Side-chain replacements in a minibinder against an archaeal TrmB domain protein

The target is an archaeal transcription regulator TrmB C-terminal domain-containing protein.

Target sequence: MVELFPTICGKNLNKQKKSIPDDYTDKNLVVITAFQRWHQELVDNMISNLEQLNVNDTHYIIEVPVVSQLSLLRRMRLDAIMRVGIRDYTIRERTVTVYTDKEEFKQKLGIKNEEEIHWFIVNTPTKSILARGSGVMSIDEITQFIS

Starting binder sequence: MKKTVIIEDDDGNTYEVTIEDKDDEGKVTAYFKATDKNGKISTESITGKIKSPNPLVSEKLKEWADNIDDTDDDSALKEFLYDFAEKVEDVEEQ

Folding the sequences together gives this model.
Amino acid sequence: MVELFPTICGKNLNKQKKSIPDDYTDKNLVVITAFQRWHQELVDNMISNLEQLNVNDTHYIIEVPVVSQLSLLRRMRLDAIMRVGIRDYTIRERTVTVYTDKEEFKQKLGIKNEEEIHWFIVNTPTKSILARGSGVMSIDEITQFIS
Amino acid sequence: MKKTVIIEDDDGNTYEVTIEDKDDEGKVTAYFKATDKNGKISTESITGKIKSPNPLVSEKLKEWADNIDDTDDDSALKEFLYDFAEKVEDVEEQ
């Protein structure tokens, strides 16, 4: 079954607007969605695993904190909190925050819970979801995928 | 003294900051207002402990932020003040 990745819009921590997957054209894309503050460690572990296997050479890798709708001033306050916690420009660039109705977001992507991180590997020319899952991909799982 | 700066961004959102330093205790209050492109309004006020003699609002916000310790529980406030000062600086007359 061919499943398409929907267009998701957000802003990265360098204050740049991003349209996912449309702004990621030269390489395929790994999208890692997170719903809880404690998910950050899981996202970091997954990206570390991906980078150990040089997946970042062949794929864009982005992390997407999914946050409830907030007023503009409250978004600025939360953005500031996240920027204090993430000072590295490259990490800020790949972190695309989405302020949305979480139930609508989950329905669009077929995400069943907010207890886990959920990841998607996207063929960017077609927007096809090549693979998806939850939790941290192990080295073995990544090896099987990229082989 | 009361100074107000209004900013409009490329997305059609409007931001407003008003600084009042009428507090005899050397405190400054900043009132922030934002109106999104759909007309939804949000407001917030923040009271700081340091007055600035600088006439420019952007510089008042930066000086306030400069005096917040990076290791303080208020480091997110420091970042917010710098971010807002940047918006003000883009439109403020010298």
């Amino acid at each position: 079954m061919v499943e398409l990745f929907p267009t998701i819009c957000g802003k990265n921590l360098n204050k740049q607007k991003k349209s996912i997957p449309d702004d990621y054209t030269d390489k395929n894309l790994v999208v890692i969605t997170a719903f809880q503050r404690w998910h950050q460690e899981l996202v970091d572990n997954m990206i570390s695993n991906l980078e150990q296997l040089n997946v970042n050479d062949t794929h864009y890798i982005i992390e997407v904190p999914v946050v409830s709708q907030l007023s503009l001033l409250r978004r600025m306050r939360l953005d500031a909190i996240m920027r204090v916690g993430i000072r590295d420009y490259t990490i800020r660039e790949r972190t695309v925050t989405v302020y949305t109705d979480k139930e609508e977001f989950k329905q669009k992507l077929g995400i069943k819970n907010e207890e886990e991180i959920h990841w998607f590997i996207v063929n960017t020319p077609t927007k096809s979801i090549l693979a998806r899952g939850s939790g941290v991909m192990s080295i073995d799982e990544i090896t099987q995928f990229i082989s | 003294m009361k100074k107000t700066v209004i900013i409009e961004d490329d997305d059609g959102n409007t931001y407003e900051v008003t600084i009042e330093d009428k507090d005899d205790e050397g405190k400054v209050t900043a009132y922030f207002k934002a109106t999104d492109k759909n007309g939804k309004i949000s407001t917030e006020s923040i009271t700081g402990k340091i007055k600035s003699p600088n006439p420019l609002v952007s510089e008042k916000l930066k000086e306030w932020a400069d005096n917040i310790d990076d290791t303080d529980d208020d480091s997110a406030l420091k970042e917010f003040l710098y971010d807002f000062a940047e918006k003000v600086e883009d439109v403020e007359e010298q």

All structures and binding effects described here are computed rather than measured.

Following replacement of the binder's Ala34 and Glu79 with phenylalanine, the target is predicted to be bound far worse than by the starting design, which serves as the reference. Strand residue Ala34 lies against target Leu72 and Leu73, while helical Glu79 forms salt bridges with target Arg83 and Arg87. The mutant cannot be placed reliably, perhaps because one ring crowds the leucines and the other removes a complementary charge.

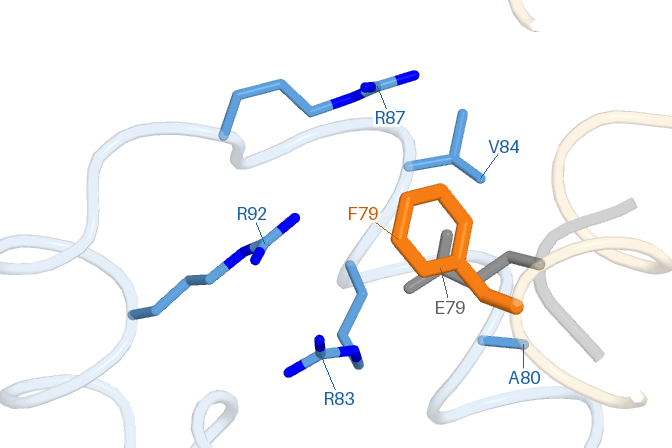
Phenylalanine in place of Glu79 near target Arg83 and Arg87, with the old side chain gray, the new one orange and target residues blue. In every panel, a dashed line is a polar contact in that particular model; some don't hold up in repeat predictions, and the text doesn't count them.

With isoleucine in place of Thr14 and aspartate in place of Glu79, predicted affinity rises. Binder position 14 has no steady target contact in either form. The shorter Asp79 gives up target Arg87 but keeps the Arg83 salt bridge, and binder Asp83 now touches target Met76. A compact acid may suit this site, although the two effects cannot be separated. Both replacements enter the reference.

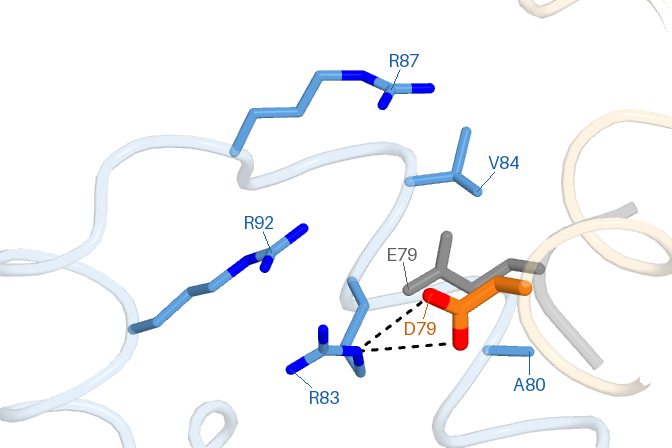
Aspartate in place of Glu79 near target Ala80, Arg83 and Arg87.

Isoleucine in place of Lys27 and methionine in place of Phe84 leave the modelled hold on the target about as it was. Binder position 27 stays out of contact. Methionine meets target Met76 as the ring did, suggesting that a flexible nonpolar chain can serve, though binder Tyr15 loses touch with that residue. Neither replacement is kept.

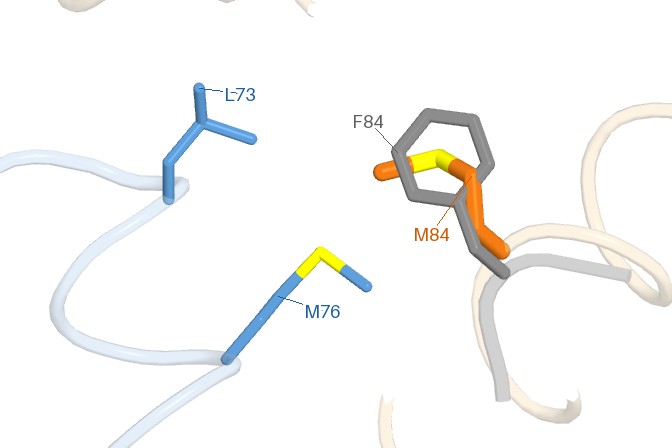
Methionine in place of Phe84 near target Leu73 and Met76.

The mutant with alanine in place of Ser42 and asparagine in place of Asp79 has far weaker predicted binding than the reference, and its position is uncertain. Binder Ser42, on a strand, touches target Leu73 and hydrogen-bonds to its backbone. Alanine lacks the hydroxyl, and asparagine lacks the charge that pairs with target Arg83. Either loss could be responsible.

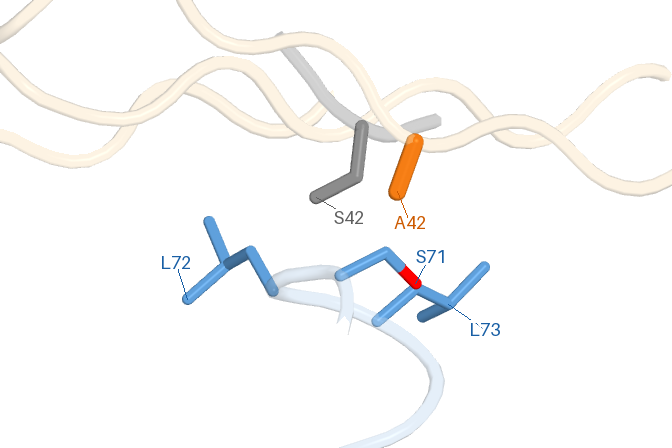
Alanine in place of Ser42 near target Ser71, Leu72 and Leu73.

Following introduction of aspartate in place of Glu44 and phenylalanine in place of Glu86, the target is expected to be bound worse. Binder Asp44 preserves the salt bridge to target Arg77, whereas Phe86 forfeits the one to target Lys15 and finds no steady partner. Binder Phe84 gains target Leu73, and binder Tyr15 loses target Met76. The missing charge pair is a plausible cause, and the reference stands.

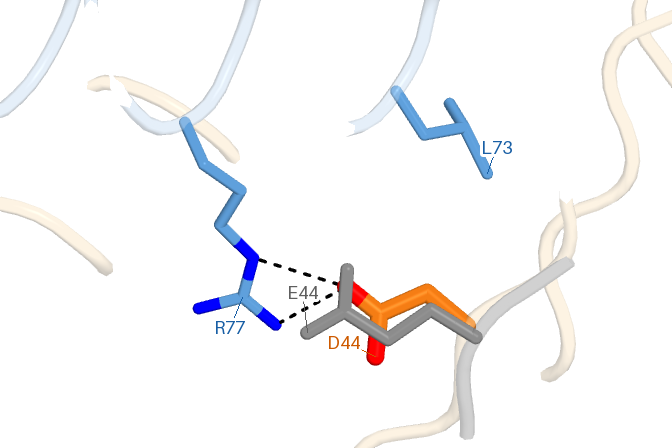
Aspartate in place of Glu44 near target Leu73 and Arg77.

When the binder receives leucine in place of Ile68 and tyrosine in place of Phe80, computed affinity rises. Loop position 68 makes no steady target contact, and Tyr80 rests against target Met76 and Arg77 as phenylalanine did. Binder Phe84 gains target Leu73, while binder Tyr15 leaves target Met76, Ser42 loses its hydrogen bond and Asp83 lies less closely against target Lys15. A hydroxyl-bearing ring may suit a surface that is part nonpolar and part charged, but the contacts do not settle this. This mutant becomes the reference.

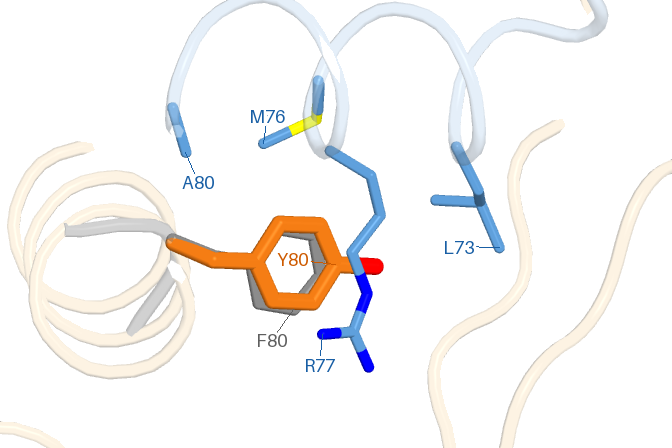
Tyrosine in place of Phe80 near target Met76 and Arg77.

Lysine in place of Ser75 and phenylalanine in place of Ala76 leave the predicted hold far looser. On the binder helix, Lys75 still meets target Val84, and Phe76 adds target Arg77 to the alanine's contacts with Ala80 and Ile81. The added contact brings no net benefit: the ring may wedge the helices apart, and lysine brings positive charge near target Arg87.

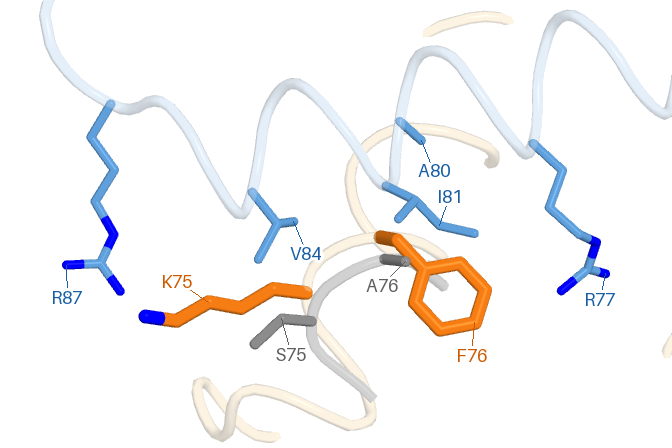
Lysine in place of Ser75 and phenylalanine in place of Ala76 near target Ala80, Ile81 and Val84.

For the mutant with arginine in place of Ser42 and alanine in place of Leu77, modelled binding is far weaker, with no dependable arrangement of the complex. Arginine is probably too large for the serine's site against target Leu73. Binder Leu77 only grazes target Arg77, so shortening it may matter more to the binder's own fold.

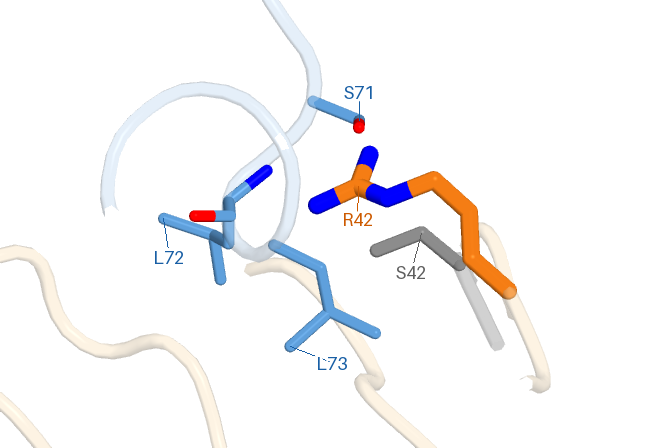
Arginine in place of Ser42, overlaid on the reference pose, near target Leu72 and Leu73.

Following introduction of phenylalanine in place of Tyr15 and leucine in place of Ala76, the target is predicted to be bound far worse, in no well-defined orientation. Binder Tyr15 touches target Leu72 from a strand, and the replacement removes only its hydroxyl. Leucine adds bulk facing target Ala80 and Ile81. Both larger residues tried at binder position 76 thus accompany large losses, suggesting little room there.

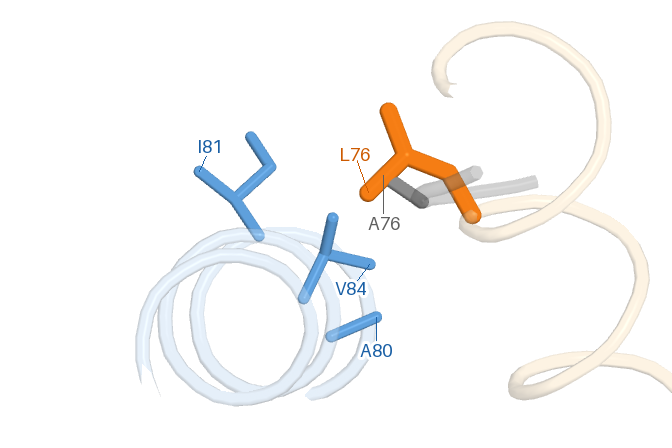
Leucine in place of Ala76 near target Ala80, Ile81 and Val84.

With leucine in place of Asp11 and arginine in place of Ser42, predicted affinity falls steeply and the binder's placement is again unreliable. Leucine cannot maintain the salt bridge from this binder loop to target Lys17. Arginine beside target Leu73 recurs from an earlier unfavorable mutant, which makes it suspect without isolating it.

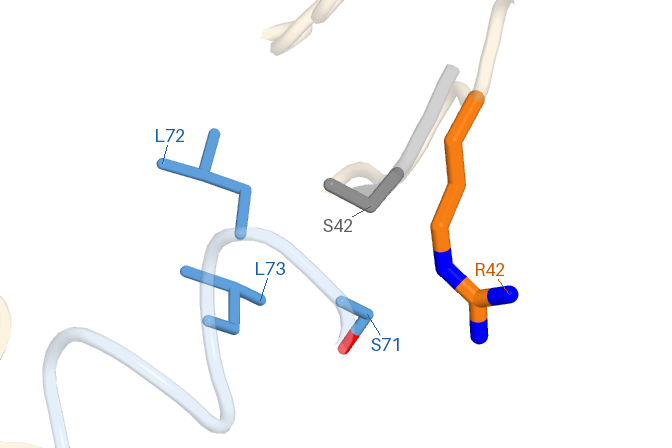
Arginine in place of Ser42 near target Ser71, Leu72 and Leu73.

Isoleucine in place of Val28 and alanine in place of Ser75 leave the computed hold tighter. Binder position 28 has no steady target contact before or after. Ala75 keeps the contact with target Val84, and binder Asp70 gains a loop salt bridge to target Arg87. Alanine favors helices and plausibly matches valine better than a hydroxyl does, though Ile28 may also contribute. Both replacements are carried forward.

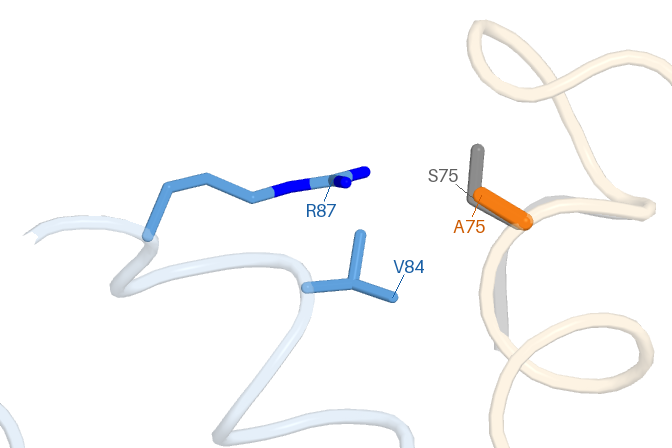
Alanine in place of Ser75 near target Val84 and Arg87.

The mutant with glutamine in place of Ala75 and phenylalanine in place of Asp83 has far weaker expected binding and no trustworthy pose. Glutamine puts a long polar chain opposite target Val84. Binder Asp83 both touches target Met76 and pairs with target Lys15, and a ring could replace only the first of these interactions.

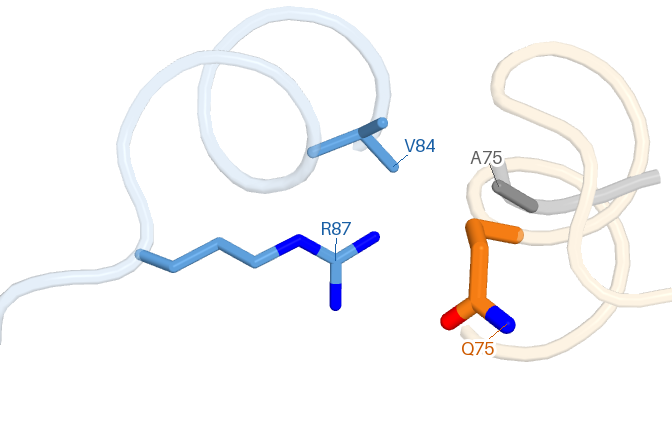
Glutamine in place of Ala75 near target Val84 and Arg87.

Following introduction of leucine in place of Ala34 and isoleucine in place of Glu44, the target is predicted to be bound far worse, and the complex is poorly defined. Leucine, like phenylalanine earlier, may overfill the space against target Leu72 and Leu73, while isoleucine removes the charge partner of target Arg77.

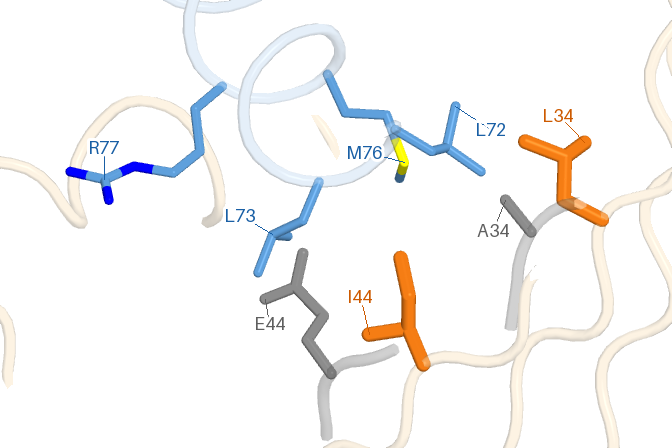
Leucine in place of Ala34 and isoleucine in place of Glu44 near target Leu72, Leu73 and Arg77.

When serine returns in place of Ala75 and phenylalanine in place of Tyr80, modelled affinity falls. Both positions keep their target partners. Binder Phe84 loses target Leu73, while binder Tyr15 regains target Met76 and binder Asp83 draws closer to target Lys15. Since Ile28 and Leu68 remain, the result supports a contribution from Ala75, Tyr80 or both, and the reference is unchanged.

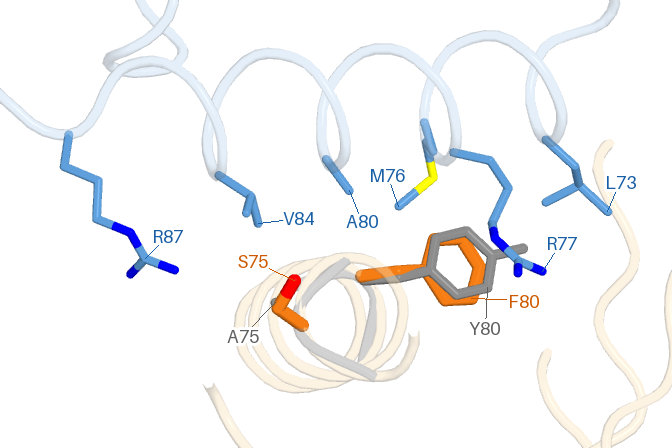
Serine in place of Ala75 and phenylalanine in place of Tyr80 near target Met76, Arg77 and Val84.

Phenylalanine in place of Tyr80 and isoleucine in place of Phe84 leave the predicted hold far looser. Binder Phe80 keeps the tyrosine's partners, but Ile84 reaches only target Met76. Binder Ser42 also loses target Leu73, although binder Asp83 again settles against target Lys15. Given that methionine was tolerated at binder position 84, isoleucine's shorter, branched shape may fit this helix poorly.

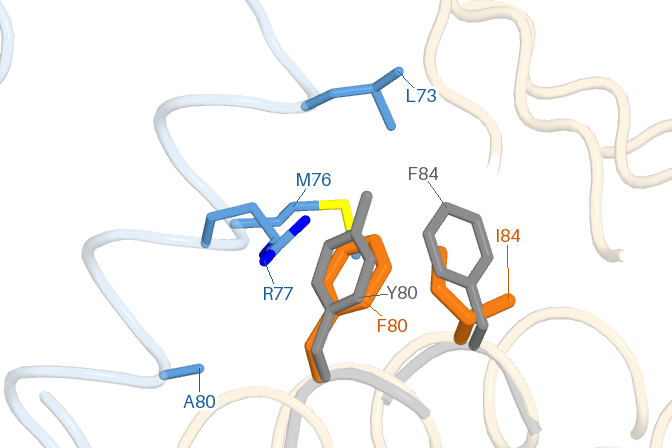
Phenylalanine in place of Tyr80 and isoleucine in place of Phe84 near target Leu73, Met76 and Arg77.

The best design carries Ile14, Ile28, Leu68, Ala75, Asp79 and Tyr80. It is predicted to bind far better than the starting design, with a confidently modelled interface.

Final binder sequence: MKKTVIIEDDDGNIYEVTIEDKDDEGKITAYFKATDKNGKISTESITGKIKSPNPLVSEKLKEWADNLDDTDDDAALKDYLYDFAEKVEDVEEQ

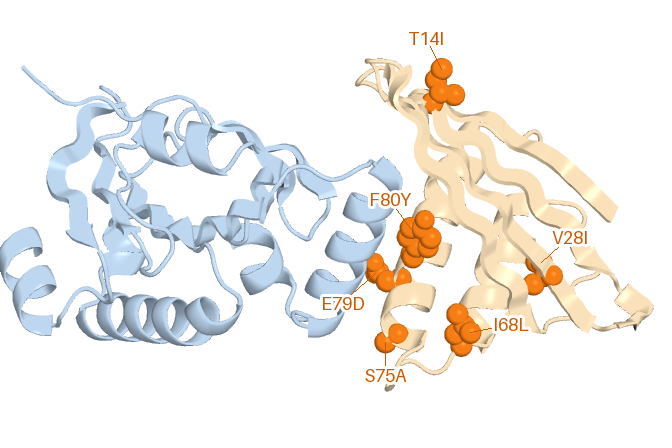
The final complex, with the target pale blue, the binder pale orange and side chains that differ from the start as orange spheres.

The predictions favor a close fit to the target's nonpolar helical surface, bordered by acidic side chains. Because every replacement was tested with a partner, individual preferences remain inferences. Small binder residues are favored at Ala34 and Ser42, against target Leu72 and Leu73, and at Ala75 and Ala76, against target Ala80, Ile81 and Val84. Larger ones suit the area around target Met76: tyrosine at binder position 80, and phenylalanine or possibly methionine at 84. Binder Asp11, Glu44, Asp70 and Asp79 pair with target Lys17, Arg77, Arg87 and Arg83, respectively, and binder Asp83 and Glu86 share target Lys15. The modelled outcomes argue against enlarging the small residues, neutralizing the acids or placing isoleucine at binder position 84.